An arginine juts from a loop on one side of this binding site, offering both a positive charge and a long, greasy stem. Beside it lies a hydrophobic surface rimmed with charged residues. The target is a mycothiol-dependent maleylpyruvate isomerase metal-binding domain-containing protein from Actinomycetota. Every structure and binding effect here is a computed, presumably reasonable guess, and none was measured.

Target sequence: MTNTWPLYCDIRESFLDQLEALPADSADTMVPMCPAWRVVDVVSHVCGLNADLAGGMRAGLGSEESTARQVAERADRTLAEVAGEWRSYSDAIESLYEEIPAMGIALVADLVMHVHDVQHALGLEIDREGPGVAVAAIRYVAVLTANVAERLGTEIEVNLIDTEPSAVGSAELRLDATSYDFLRSIGTRRSRRQVEALAWSGDPTAVLDEAWRVYGEFPTEDVSA

Starting minibinder, 63 residues: MAKLKLNDGIDFGGPLTDEQVEELWEFAKEFNKILKEAPEDLTEEEIEKGEKIIIKFFIKILF

The two are predicted to dock like this:
Amino acid sequence: MTNTWPLYCDIRESFLDQLEALPADSADTMVPMCPAWRVVDVVSHVCGLNADLAGGMRAGLGSEESTARQVAERADRTLAEVAGEWRSYSDAIESLYEEIPAMGIALVADLVMHVHDVQHALGLEIDREGPGVAVAAIRYVAVLTANVAERLGTEIEVNLIDTEPSAVGSAELRLDATSYDFLRSIGTRRSRRQVEALAWSGDPTAVLDEAWRVYGEFPTEDVSA
Amino acid sequence: MAKLKLNDGIDFGGPLTDEQVEELWEFAKEFNKILKEAPEDLTEEEIEKGEKIIIKFFIKILF
């Protein structure tokens, strides 16, 4: 399994450079897809996830309780202070990427999701084909496939049409989507109506009801990003 | 290593105990070490099974 630490670093630094180029009060902008959070709070969550892992935490890292604590602990910090703290965990997290590449891939996928959330919030050009989009999309195909098997006892085939095709199986339920469209959809950054309107073969109702459980609930309104 | 046997004994449908979390972290480390250093020690079936367990584990602790 590939060590994605260089990719994580490239994404982090590009993202932080982008934010540094903006007015300082951009950090206070509310994030539509993380509605309790400002831009700085999203960055504080990502920083706090690194801090928790570096400190030896091994369970519950993405729970509502843990993510709220990650943000609350940094509530009075500037974006520049949070960015500096985030970078300070690099050696510890690099060691984790070497030991457990699968955890590293999961961290890349979470980072990409939140980079898009912040770009959406700030009206920036969203990097739909940027570093890590394919890695993140492939990761969430595997997560969704595992959820469908676990909760429904069935198979789903997801074809990422802008990435080298996955193996074509015999599953009755199939989704064809770009990596970016799949990412926003599996992250519930699109309404249920929008996800139903994707290129499905077969009836996705049961999967959307029972297995579409990676992030939060579907938004009630359609999302244009 | 208890790589495949550990996998059969863990119920991912409910909360993991602290002991199970520790065991799965150690399983993930050992599995990746074998894949890096001696992949011939695992069959294709064992690799596939181990990867599925690691996916379920990291779903459980990250989401």

The binder leaned on this site with its second helix, third helix and tail. Each mutant was built on the running best, initially this starting design, and compared with it. Residues belong to the binder unless identified as the target's.

The first mutant combined V21T, K29E and K56E. V21 had touched target R58 and A59, K29 lay against target E99 and I100, and K56 had no steady partner. Predicted affinity fell. E29 formed a salt bridge with target R58, but the new glutamates sat near target E99 and E150, suggesting charge repulsion.

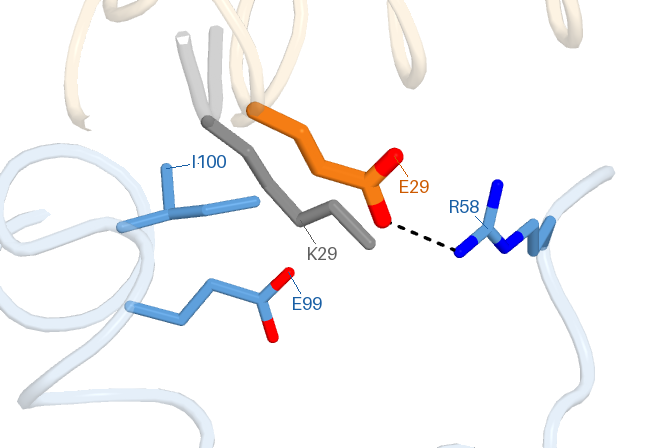
K29E, with the old side chain gray, the new one orange, and target R58, E99 and I100 blue. Dashes in these pictures mark polar contacts in a single prediction; only those that persist from model to model count as bonds in the text.

Next came V21A, A28V and F63M. V21 had met target R58 and A59, A28 target I100, and F63 target Y140, V214 and Y215. This mutant came out far behind in the prediction. A21 lost target A59, V28 kept its partner, and M63 traded the ring's contacts for a backbone hydrogen bond with target S63. Lost packing or crowding at 28 may have contributed.

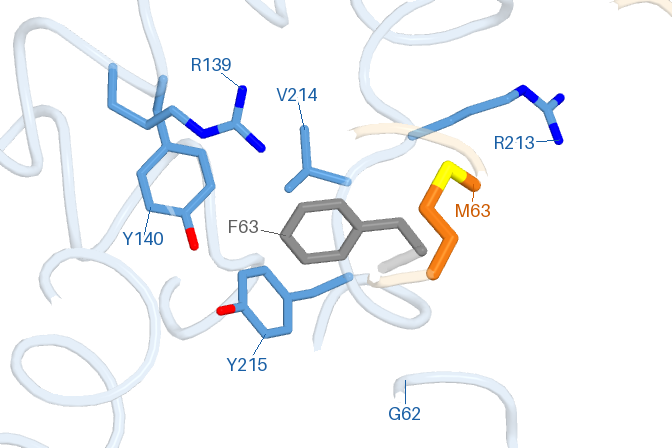
F63M with target Y140, V214 and Y215.

K29R, I55V and F63V changed residues touching target E99 and I100, target A142, and target Y140, V214 and Y215, respectively. Predicted binding was about the same. R29 gained a salt bridge with target E99, V55 kept its contact, and V63 retained only target V214. Gains and losses may have cancelled.

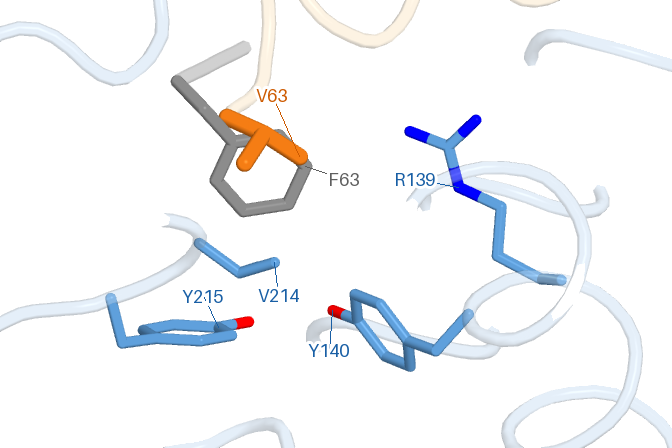
F63V with target Y140, V214 and Y215.

L62F and F63K replaced a leucine resting on target L61 and A106 and the terminal ring beside the target tyrosines. The modelled interface improved, making this the running best. F62 additionally reached target L49 and L107, while K63 made a backbone hydrogen bond with target S63. Fuller hydrophobic packing at 62 plausibly helped, though the substitutions were not tested separately.

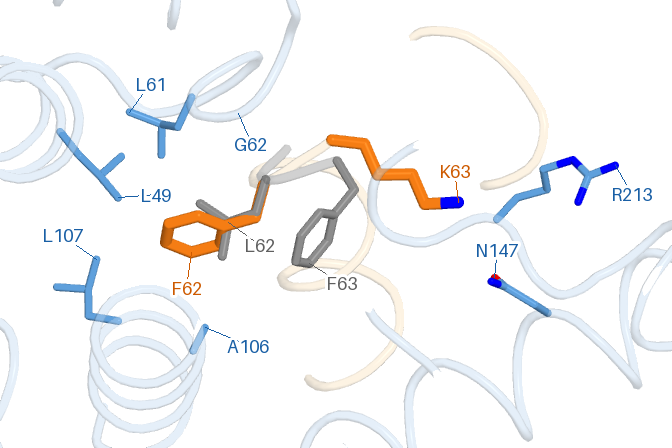
L62F and F63K with target L49, L61, A106 and L107.

D8E, at a position without steady contacts, was paired with the reversions F62L and K63F, which removed the residues making those new contacts. The predicted effect was negative. F63 recovered its old partners, but L62 touched only target A106, supporting the idea that F62 with K63 suited the site better.

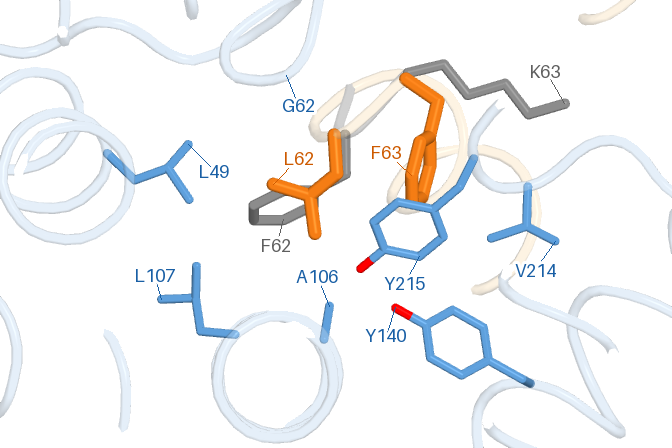
F62L and K63F with target L49, A106, L107, Y140 and Y215.

W25H, F58D and I59F followed. W25 had nestled among target L53, R58, I100 and M103, hydrogen bonding to the arginine's backbone. F58 had covered target I100, A102 and M103, and I59 touched target V143. Predicted affinity fell sharply. The binder took a different pose, with H25 over by target I138 and E164. Swapping two aromatics for polar residues probably removed its hydrophobic anchor.

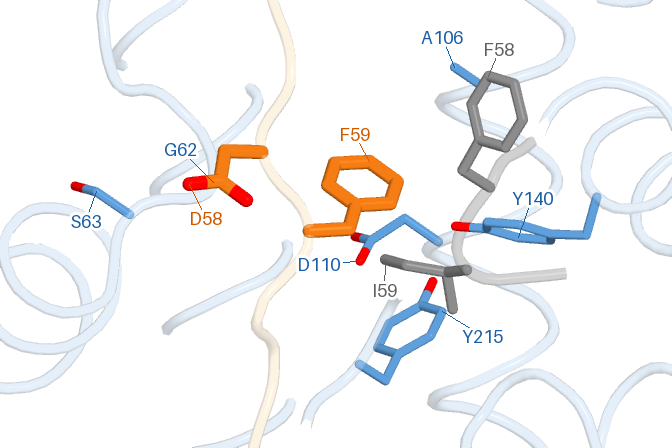
F58D and I59F, binders superimposed, with target G62, A106, D110 and Y140.

W25Y and I55V altered that same tryptophan and an isoleucine that only grazed target R139 and A142. The mutant was predicted to bind worse. Y25 preserved the hydrogen bond but missed target L53, and V55 had no steady contact. Both replacements may have been too small.

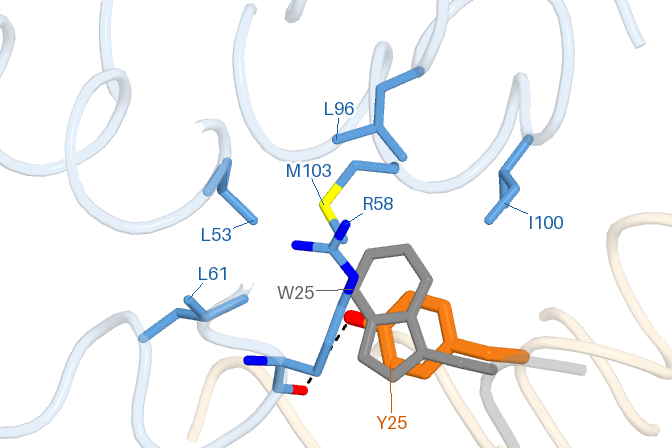
W25Y with target L53, R58, I100 and M103.

Then came L24M, I54A and F62I. L24 had no steady partner, I54 brushed target A102, and F62 lay against target L49, L61, A106 and L107. This mutant came out ahead in the prediction and became the running best. I62 touched target A106, L107 and D110. Elsewhere, K29 formed a salt bridge with target E99, E51 reached target M1, and I55 settled against target R139. M24 and A54 gained no contacts, so the trio may have subtly reseated the helices.

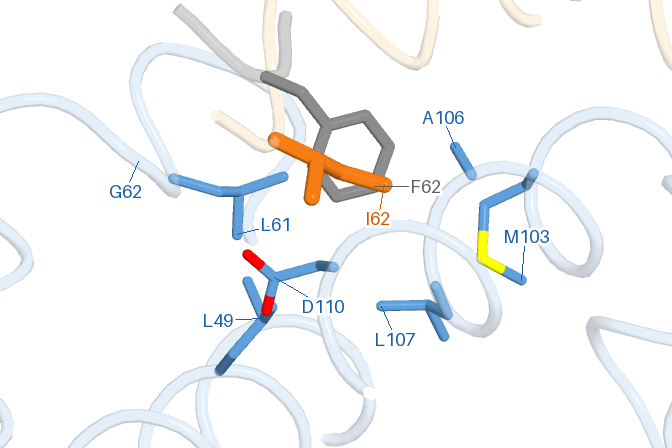
F62I with target L49, L61, A106, L107 and D110.

A54G, F58I and I61V trimmed the third helix. A54 had skimmed target A102, F58 covered target I100, A102 and M103, and I61 shared backbone hydrogen bonds with target L61 and G62. The predicted effect was strongly negative. The binder could not be placed reliably, so contacts offer no explanation, though losing the ring and loosening the helix with glycine are plausible causes.

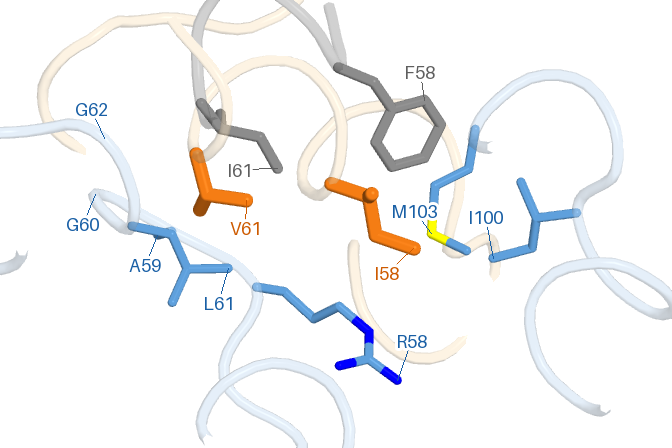
I61V and F58I with target L61, G62, I100 and M103.

In the mutant with L35E, K36Y and I55P, the first two sites had only grazed target M1 and E98, while I55 had rested on target M1, A102 and R139. The modelled interface deteriorated badly. In a different pose, E35 paired with target R139, Y36 reached target A146 and N147, and P55 had no steady partner. Proline, which cannot donate a backbone hydrogen bond, may have distorted the helix.

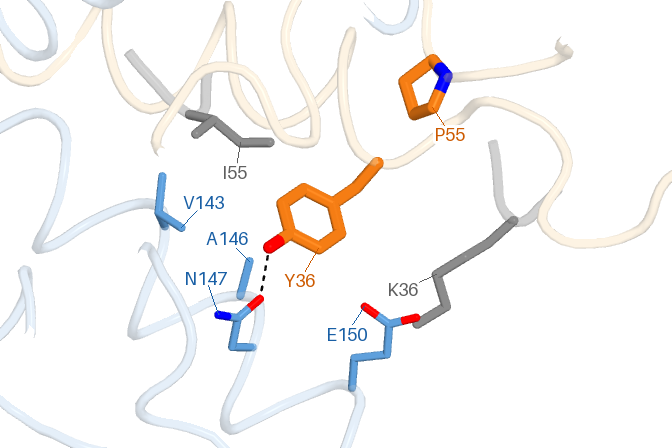
I55P and K36Y, binders superimposed, with target V143, A146 and N147.

I62N and K63Q put amides where I62 had met target A106, L107 and D110, and where K63 now held target V214 and Y215. Predicted affinity dropped steeply. The pose shifted, N62 made a backbone hydrogen bond with target G62, and Q63 kept only glancing contacts. Asparagine was probably too polar for the largely hydrophobic patch.

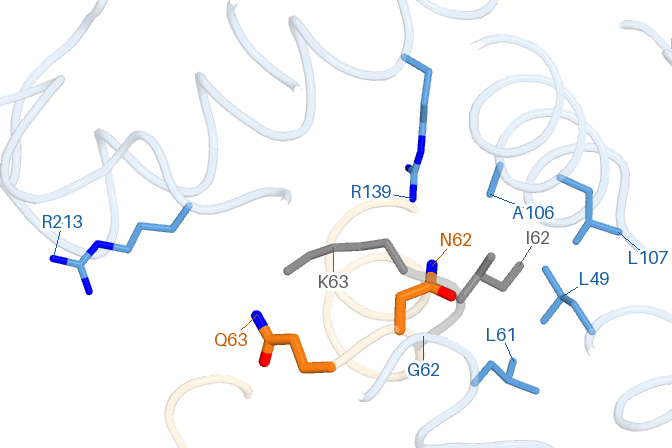
I62N and K63Q with target L61, G62, A106 and L107.

D8K and E51K reversed two charges, one without a steady partner and one touching target M1. The mutant was predicted to bind far worse. No dependable pose emerged, leaving the cause unclear, although added positive charge might sit poorly near the target's arginines.

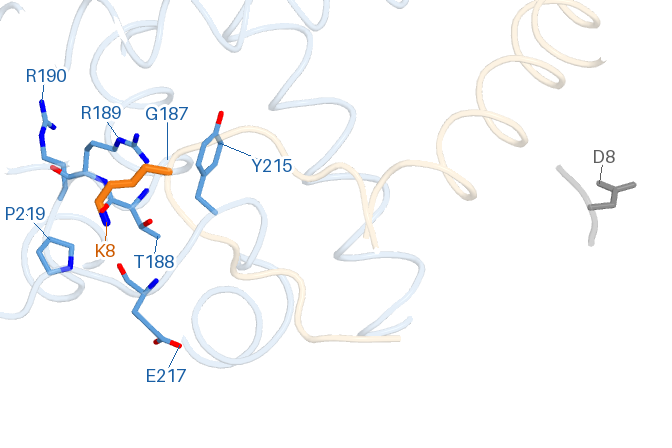
D8K, overlaid on the earlier pose, with target R189, R190 and E217.

E26Q and I59D changed a glutamate salt-bridged to target R58 and an isoleucine touching target A106, Y140 and V143. Predicted affinity held roughly level, and the running best stayed. Q26 lost its bridge, but D59 formed one with target R139 and still touched target V143, perhaps compensating.

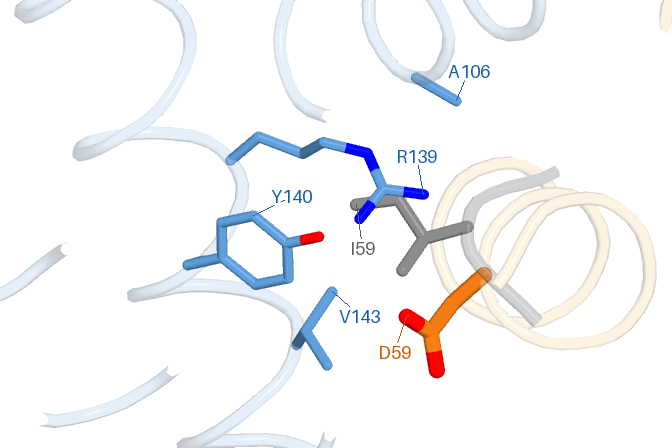
I59D with target A106, R139, Y140 and V143.

N32R and I62L came next. N32 had hydrogen bonded to the backbone of target E98 and E99, while I62 sat against target A106, L107 and D110. The prediction put this mutant far behind. R32 gained a salt bridge with target E98, L62 touched target L49, L61 and L107, and K29, I55 and I59 each lost an interaction. Either substitution could have nudged the helices out of their fit.

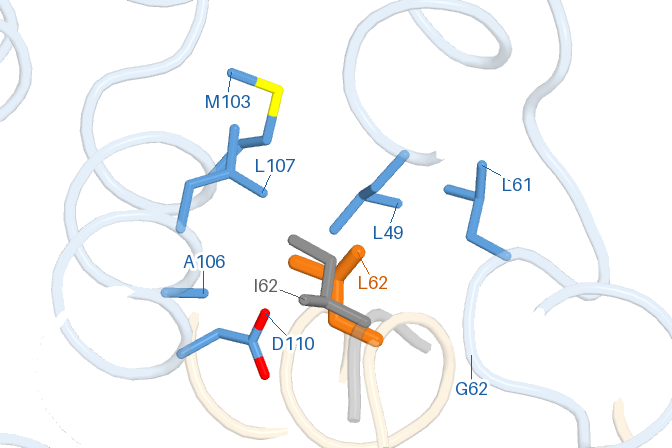
I62L with target L49, L61, A106, L107 and D110.

N32T and I59S placed small hydroxyl side chains at that asparagine and at the isoleucine beside target A106, Y140 and V143. The predicted effect was about neutral, and neither was kept. T32 still bonded to the backbone of target E99, and S59 retained target V143. I55 picked up target A142 and V143, possibly making up for the lost bulk.

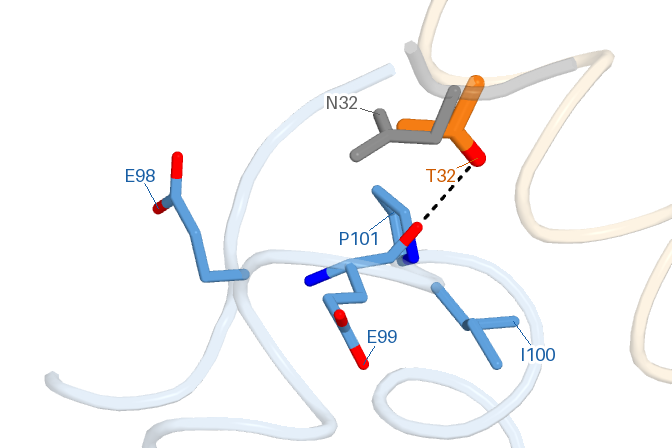
N32T with target E98, E99, I100 and P101.

K29H and F58T replaced the lysine paired with target E99 and the ring over target I100, A102 and M103. Predicted binding was much worse. No trustworthy placement was found. As in the other mutants that changed F58, losing its broad hydrophobic face was a likely cause, though it was never changed alone.

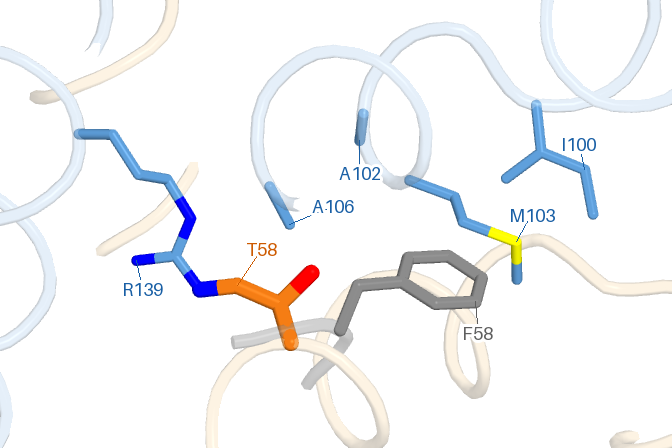
F58T with target I100, A102 and M103.

The best design overall was the eighth mutant, carrying L24M, I54A, L62I and F63K relative to the start. It was predicted to bind far better than the starting design, with a confidently modelled interface.

Final sequence: MAKLKLNDGIDFGGPLTDEQVEEMWEFAKEFNKILKEAPEDLTEEEIEKGEKIAIKFFIKIIK

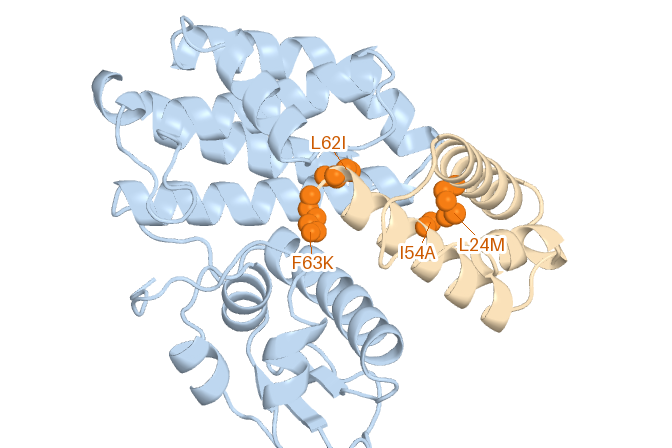
The final complex, with the target pale blue, the binder pale orange, and side chains that differ from the start as orange spheres.

The predictions favor two aromatic anchors around target I100: tryptophan at 25, which also bonds to the backbone of target R58, and phenylalanine at 58. They favor valine at 21, isoleucine at 55, backbone pairing between 61 and the target loop, and a hydrophobic residue at 62, where isoleucine followed by K63 featured in the best combination.

Around that core, the predictions favor complementary charges: acids at 22 and 26 facing target R58, and lysines at 29 and 56 facing target E99 and E150. Position 32 appears to suit a small hydrogen bond donor, while 59 can accept aspartate or serine. Because substitutions came in groups, the things to avoid are inferences too: acids at 29 and 56, lysines at 8 and 51, smaller or polar anchors, a polar residue at 62, and proline or glycine within the third helix.